A lysine on a surface loop sits in the middle of the site that this nanobody approaches on its target, a DUF4258 domain-containing protein from Cyanophyceae. Every structure and effect here comes from computing and comparing models of the complex, and none is measured.

Target sequence: MNSAEKSALIVELAQLGIKHTPEKIVKIAKQADGKIVFLEEGNSDSGLQHILKEHSLEFADQGIKQNQIPDVIITALTEGKMIGYQGRKKTRIIYEVNFNGKTHYIALTVSDNGYIVGANPRTYP

Starting nanobody: QVQLQESGGGLVQPGGSLRLSCAASGSTFSNNNFGWYRQPPGKQREWVATIYDSGGTIYADSVKGRFAISRDNAKNTVYLQMNDLKPEDTAVYYCNAANLIADSWGQGTQVTVSS

Predicted starting complex, target first:
Amino acid sequence: MNSAEKSALIVELAQLGIKHTPEKIVKIAKQADGKIVFLEEGNSDSGLQHILKEHSLEFADQGIKQNQIPDVIITALTEGKMIGYQGRKKTRIIYEVNFNGKTHYIALTVSDNGYIVGANPRTYP
Amino acid sequence: QVQLQESGGGLVQPGGSLRLSCAASGSTFSNNNFGWYRQPPGKQREWVATIYDSGGTIYADSVKGRFAISRDNAKNTVYLQMNDLKPEDTAVYYCNAANLIADSWGQGTQVTVSS
Repeated sequence: MNSAEKSALIVELAQLGIKHTPEKIVKIAKQADGKIVFLEEGNSDSGLQHILKEHSLEFADQGIKQNQIPDVIITALTEGKMIGYQGRKKTRIIYEVNFNGKTHYIALTVSDNGYIVGANPRTYP
Repeated sequence: QVQLQESGGGLVQPGGSLRLSCAASGSTFSNNNFGWYRQPPGKQREWVATIYDSGGTIYADSVKGRFAISRDNAKNTVYLQMNDLKPEDTAVYYCNAANLIADSWGQGTQVTVSS
């Protein structure tokens, strides 16, 4: 995604009245149904910093380097297949995604407004 | 939940100025982004401007250079300064507050720009 495309989606977030911090957006994309999903730098409780703190070693065990984690998350949400749920309340959706020629299973929590709260890799569906 | 009340609308001649106010109550003002939207007669609601919790601002092309959004955290109030008003600015203007959980809308204030 080029800089103009990223900027256009950020303007669209503003137009829709969606809470965001433009300078902290790491990745942003539109899903097939038109929903905008976005990953911010975040903090210890949500977003990229939270994901790295909690799960960077699990991603690495599956061959996903720390600097690739934003890309695999966005690829899962734009190109992946929803295959199930993680957790008792079914709040985290599991995506099957091909990334760098390998099938991965990524569980993602995305808020109703498109903010990416958390992500963890799985070894099985 | 944030409750919002707009004020400051009215009738103004082309080229005139008007300042809209949006008083917020009910939750932490500083955690919200705020926006102004307008609905012209017979048209869909359109975005006008946004002010972020950081204080940064962004505007629709049709109002750049004429309108200014601002916020006063001490008064829990958001403003829209509208200058060089044109007939196409005639609309009901709505204030919006957004946080990570929900957004809130005011009831709207009418702005009419007419000779």

Numbering runs sequentially along each chain and follows no antibody scheme. The lysine is target K19. In the starting binder, D53 forms a salt bridge with it, L100 rests against it, and the backbone of N31 hydrogen bonds to it. Binder N33 and Y52 engage the neighbouring target H20. From the binder's framework, Y37 hydrogen bonds to the backbone of target A14 and G17, while W47 lies against target A14 and Q15 on a helix.

Each mutation is made in the current lead, the best binder so far, which at first is the starting nanobody.

Does N99→P make the nanobody a weaker binder?

Prediction: Yes, much weaker. Binder N99, in CDR3, only grazes target K19, yet the mutant has no reliable docked position. So small a contact does not explain the loss. Proline restricts the backbone and removes its amide hydrogen, which may distort the loop.

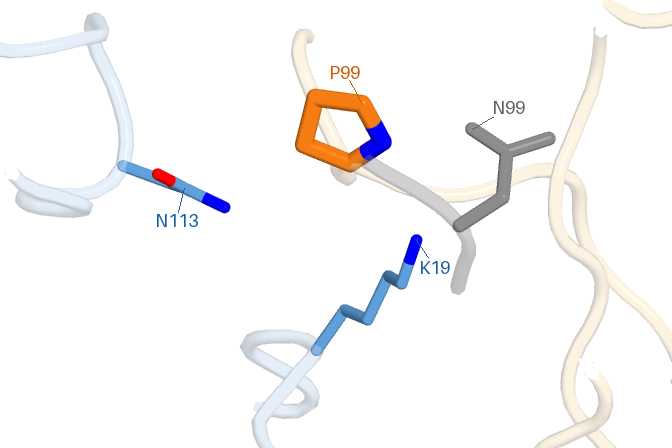
Binder N99→P near target K19 and N113, with the old side chain in gray, the new one in orange and target residues in blue. The close-ups each come from a single predicted structure, whose polar contacts are dashed; the discussion ignores those that don't recur across predictions.

What is the verdict on N32→T?

Prediction: Unfavourable, with far weaker binding. Binder N32, in CDR1, has only glancing contact with target K19, but with threonine the complex becomes uncertain. Asparagine may help shape CDR1 in a way that a branched side chain cannot, though the contacts do not settle this.

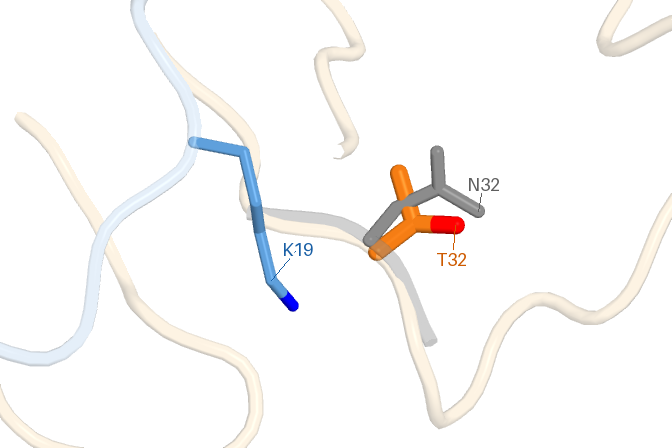
Binder N32→T beside target K19, with the mutant laid onto the earlier design's pose.

What affinity change is expected for N33→Y?

Prediction: A large decrease. Binder N33, also in CDR1, hydrogen bonds to the backbone of target H20, while the mutant cannot be placed with confidence. A short amide suits such a close approach to the main chain, and a tyrosine ring is probably too bulky.

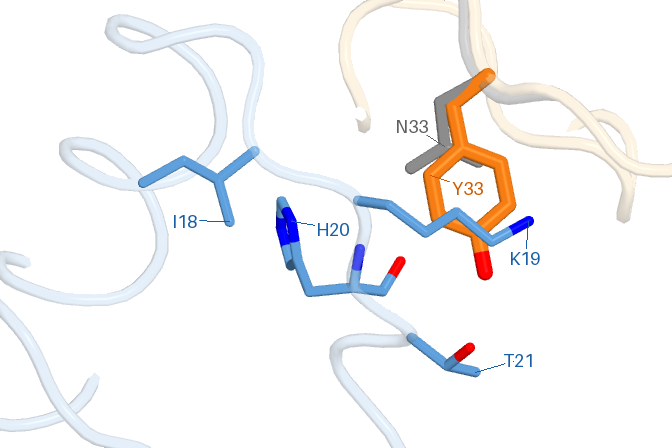
Binder N33→Y, overlaid on the earlier pose, with target I18, K19, H20 and T21.

Suppose Y52→Q is introduced. What happens to binding?

Prediction: Binding falls sharply. Binder Y52, in CDR2, hydrogen bonds to target H20 and lies against both H20 and P22. With glutamine, no dependable binding mode emerges. Glutamine can still form hydrogen bonds, but it lacks the flat face that presumably suits those two target rings.

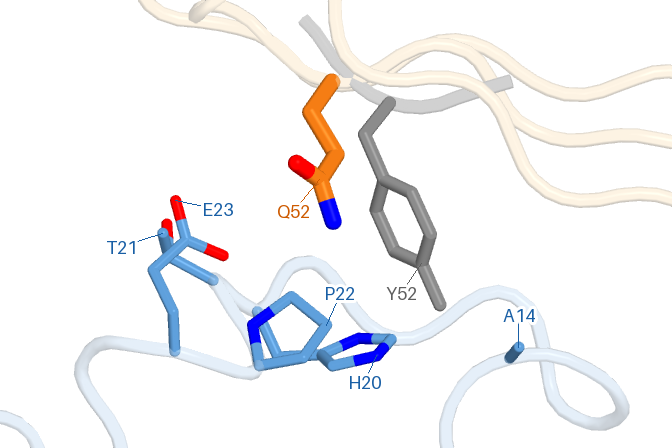
Binder Y52→Q among target A14, H20, T21, P22 and E23.

Is the Y52→N mutant a weaker binder than the current lead?

Prediction: Yes, by a wide margin. The tyrosine's contacts with target H20 and P22 give way to an uncertain complex. Asparagine offers the same amide as glutamine on a shorter stem, and likely cannot fill the ring's space.

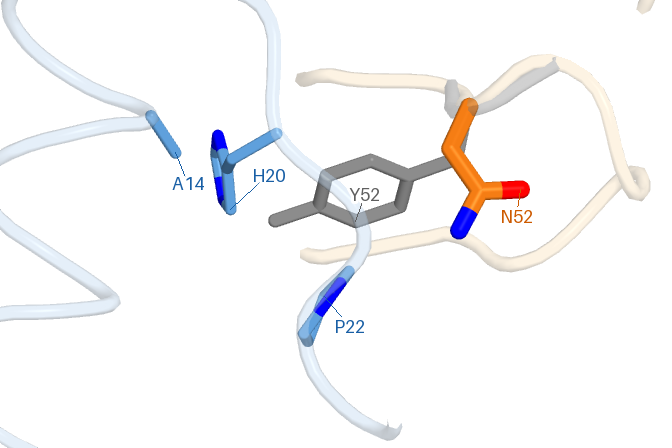
Binder Y52→N, superimposed on the earlier pose, with target A14, H20 and P22.

How does Y52→F fare?

Prediction: Badly, with much weaker binding. Phenylalanine keeps the ring and drops only the hydroxyl, yet this mutant also lacks a trustworthy pose. That suggests the hydrogen bond to target H20 matters and that a ring alone is not enough.

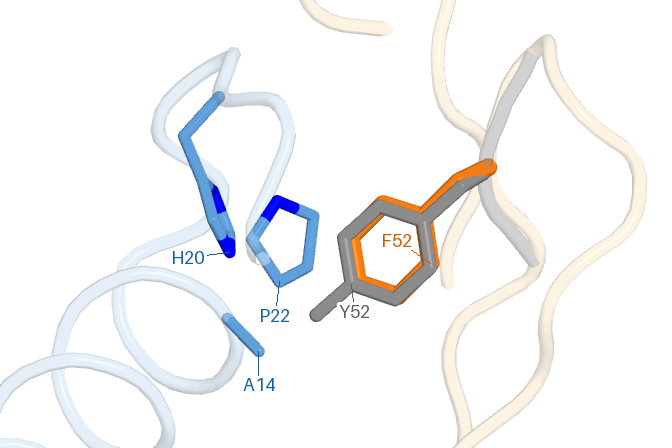
Binder Y52→F, laid onto the earlier pose, with target A14, H20 and P22.

What is the expected effect of N99→Y on affinity?

Prediction: A decrease. Binder N99's light touch on target K19 is exchanged for a complex that cannot be modelled confidently. Both proline and tyrosine do worse than asparagine here, perhaps because each disturbs the shape of CDR3. The starting nanobody remains the current lead.

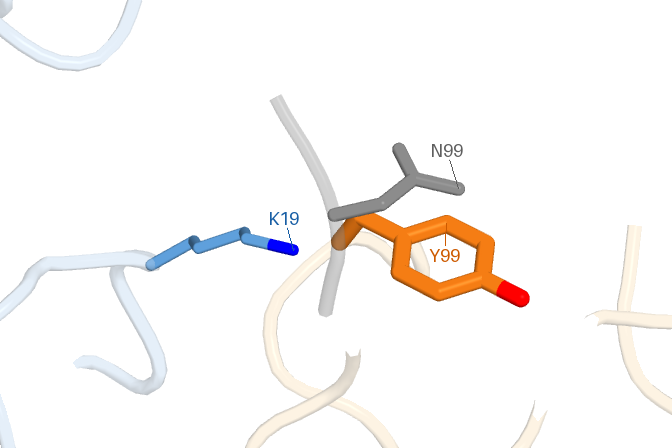
Binder N99→Y next to target K19.

If L100→Y is made, what happens to binding?

Prediction: Binding increases greatly. Leucine at this CDR3 position rests only on target K19. Tyrosine keeps that contact, extends it to target H20, E40 and Y115, and hydrogen bonds to target T21 and E40. A broad ring with a polar tip appears well matched to this mixture of packing surface and polar groups. The mutant becomes the current lead.

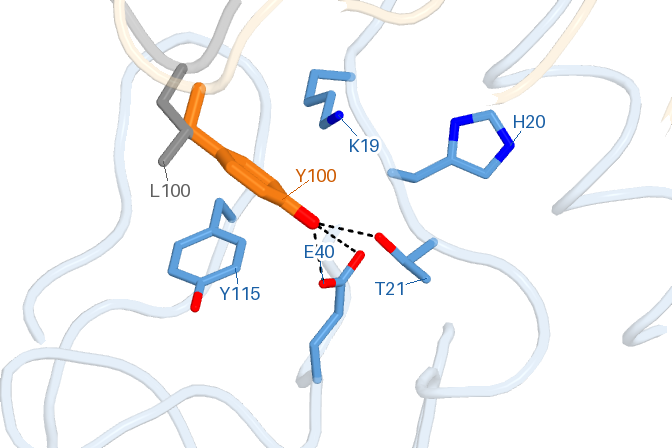
Binder L100→Y with target K19, H20, T21, E40 and Y115.

Does I101→F weaken binding to the target?

Prediction: No, it strengthens it. Binder I101, in CDR3, has no consistent target contact, whereas phenylalanine brushes target S111, N113 and V117. The backbone of binder Y100 also gains a hydrogen bond to target S111, while one that binder N33 had been making to target K19 disappears. The ring may help mainly by seating the loop. F101 joins Y100 in the current lead.

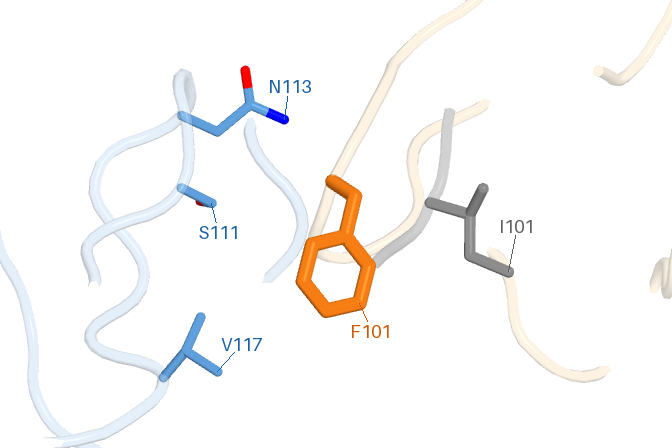
Binder I101→F with target S111, N113 and V117.

What is the verdict on N33→D?

Prediction: Neutral, with binding about the same. Like asparagine, aspartate lies against target K19 and hydrogen bonds to the backbone of target H20. It adds a salt bridge to K19, but the cost of stripping water from a charge may cancel that gain. The current lead keeps N33.

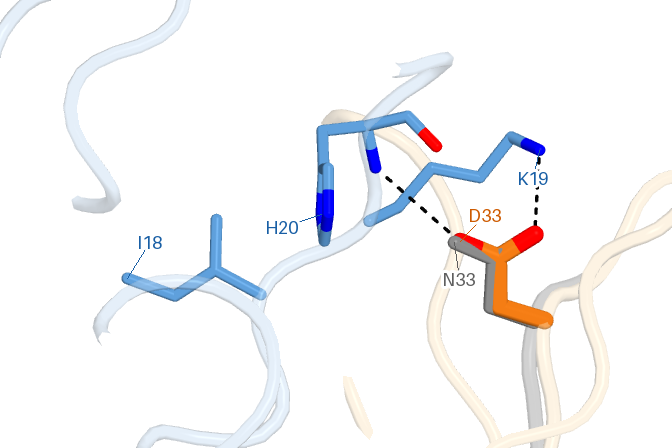
Binder N33→D alongside target I18, K19 and H20.

How is affinity expected to change with Y52→D?

Prediction: It drops steeply. The ring and hydroxyl that meet target H20 and P22 are gone, and the mutant finds no convincing placement. Even the improved CDR3 apparently cannot make up for a short, charged side chain here.

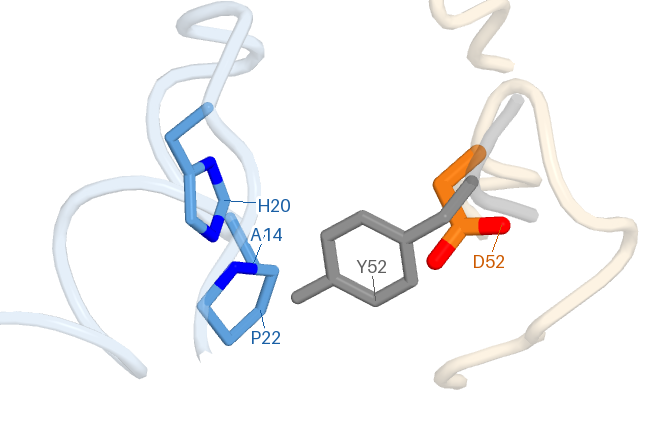
Binder Y52→D with target A14, H20 and P22.

Suppose Y100→A is introduced. How does binding respond?

Prediction: Binding decreases greatly. In the current lead, Y100 presses against target K19, E40 and Y115 and hydrogen bonds to target T21, E40 and, through its backbone, S111. Alanine holds no lasting contact with the target, which supports reading the tyrosine as an anchor.

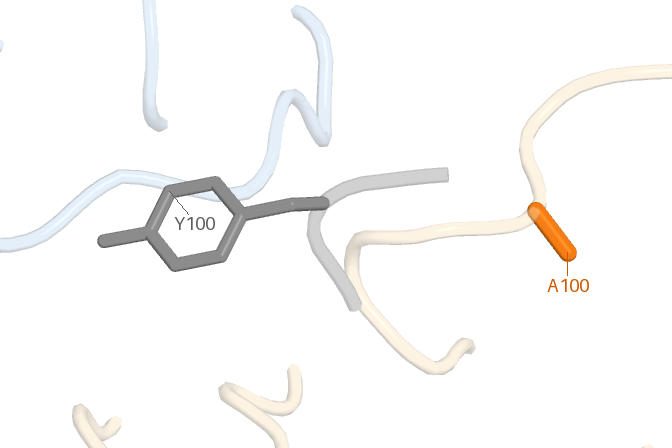
Binder Y100→A, with the old binder laid onto the new pose and no target residue close enough to be drawn.

Does D103→R make this a weaker binder?

Prediction: No, a stronger one. Binder D103, in CDR3, only skims target G17. Arginine lies along target G17 and I18 and hydrogen bonds to target N113 and the backbone of L16. Its length and hydrogen bond donors probably matter more than its charge, since no salt bridge appears. R103 is carried forward with Y100 and F101.

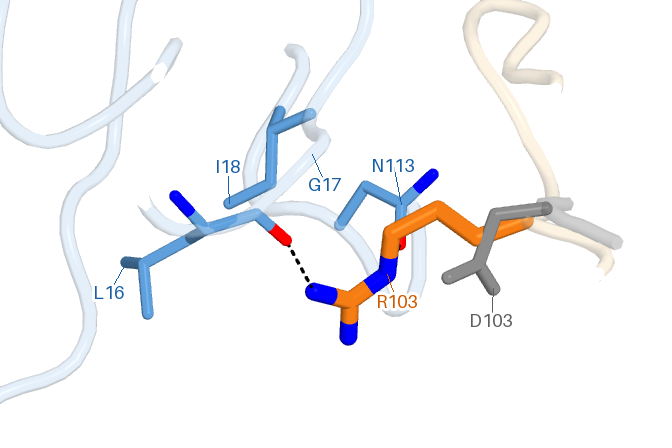
Binder D103→R with target L16, G17, I18 and N113.

How does I58→V fare?

Prediction: Binding is essentially unchanged. Binder I58, in CDR2, just reaches target A14, and the shorter valine makes no regular contact. That marginal touch seems to contribute little. The current lead retains I58.

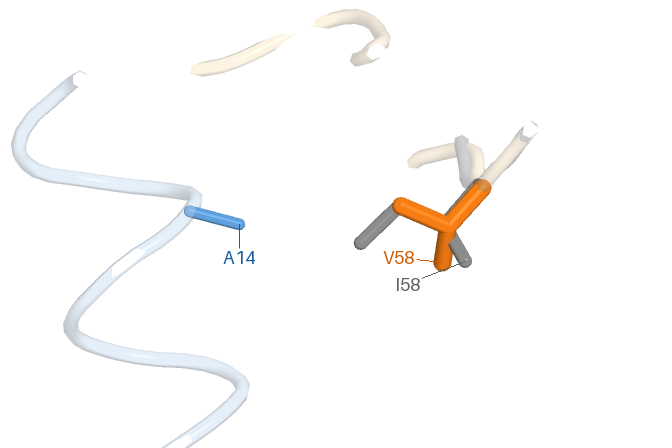
Binder I58→V near target A14.

What affinity change is expected for F101→Q?

Prediction: A decrease. In the current lead, F101 sits against target S111. Glutamine keeps no stable contact, and the backbone hydrogen bond from binder Y100 to S111 goes too. A flexible polar side chain may brace the loop less well than a ring does.

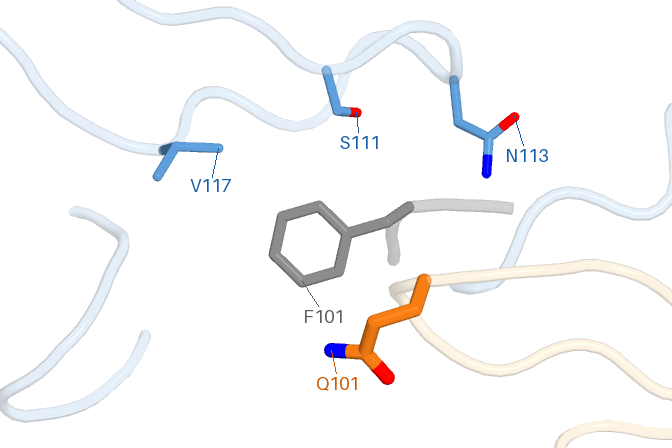
Binder F101→Q with target S111, N113 and V117.

If D53→G is made, what happens to binding?

Prediction: Binding decreases. Binder D53, in CDR2, pairs its negative charge with target K19, and glycine offers nothing in place of that salt bridge. The hydrogen bond from binder R103 to target N113 is also lost, so the effect may spread beyond CDR2.

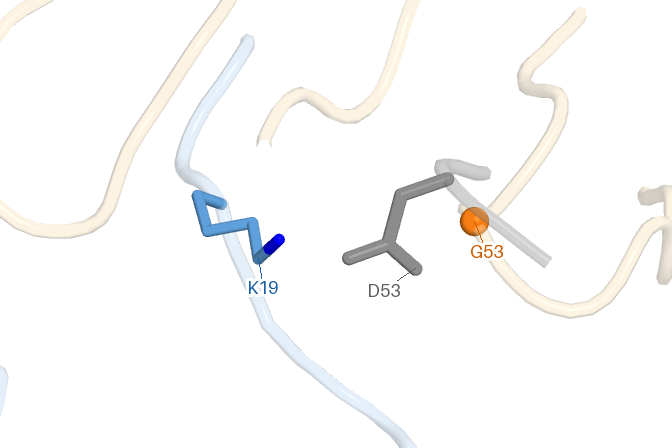
Binder D53→G beside target K19.

Is the F101→T mutant a weaker binder?

Prediction: Yes, it is weaker. Threonine gives up the ring's contact with target S111. The backbone of binder Y100 switches its hydrogen bond from S111 to target N113, and binder R103 loses its own bond to N113. As with glutamine, the likely lesson is that phenylalanine helps position its neighbours.

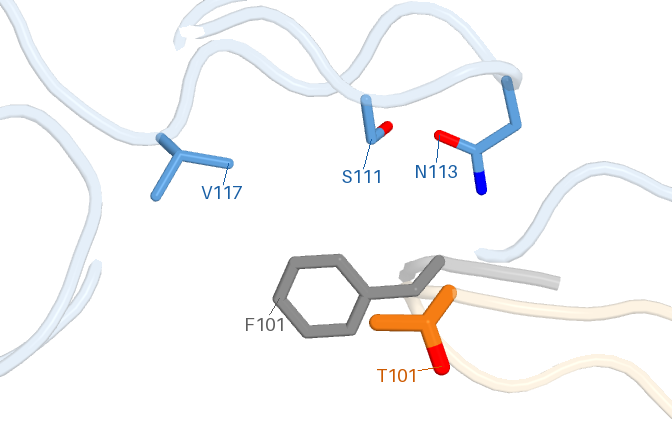
Binder F101→T with target S111, N113 and V117.

The best design overall carries L100→Y, I101→F and D103→R, all in CDR3. It is predicted to bind far better than the starting nanobody, and its interface is modelled with confidence.

Final sequence: QVQLQESGGGLVQPGGSLRLSCAASGSTFSNNNFGWYRQPPGKQREWVATIYDSGGTIYADSVKGRFAISRDNAKNTVYLQMNDLKPEDTAVYYCNAANYFARSWGQGTQVTVSS

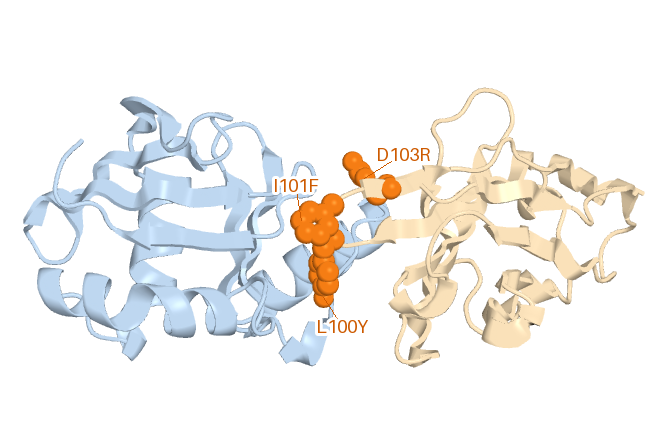
The whole final complex, with the target in pale blue, the binder in pale orange and the side chains that differ from the start as orange spheres.

The predictions favour a binder that surrounds target K19 and grips its loop with two tyrosines. Binder Y52 meets target H20 and P22 and seems to need both ring and hydroxyl. Binder Y100 lies against target K19, F38, E40 and Y115 while hydrogen bonding to T21 and E40. Around these, the models favour an acidic residue at binder position 53 to pair with the lysine, and a short asparagine or aspartate at 33 to meet the backbone of target H20.

Further along CDR3, the preferred side chains are phenylalanine at 101, against target S111, and a long, hydrogen-donating arginine at 103, reaching target L16, G17, I18 and N113. Binder Y37 and W47 cover the region around target A14 in both the starting and final designs, though no mutant tests them.

The predictions argue against replacing either anchoring tyrosine, putting a bulky ring at binder position 33, removing the side chain at 53, or using glutamine or threonine at 101. They also caution against assuming that a lightly touching residue is free to change: binder I58 tolerates valine, but N32 and N99 tolerate none of the replacements tried.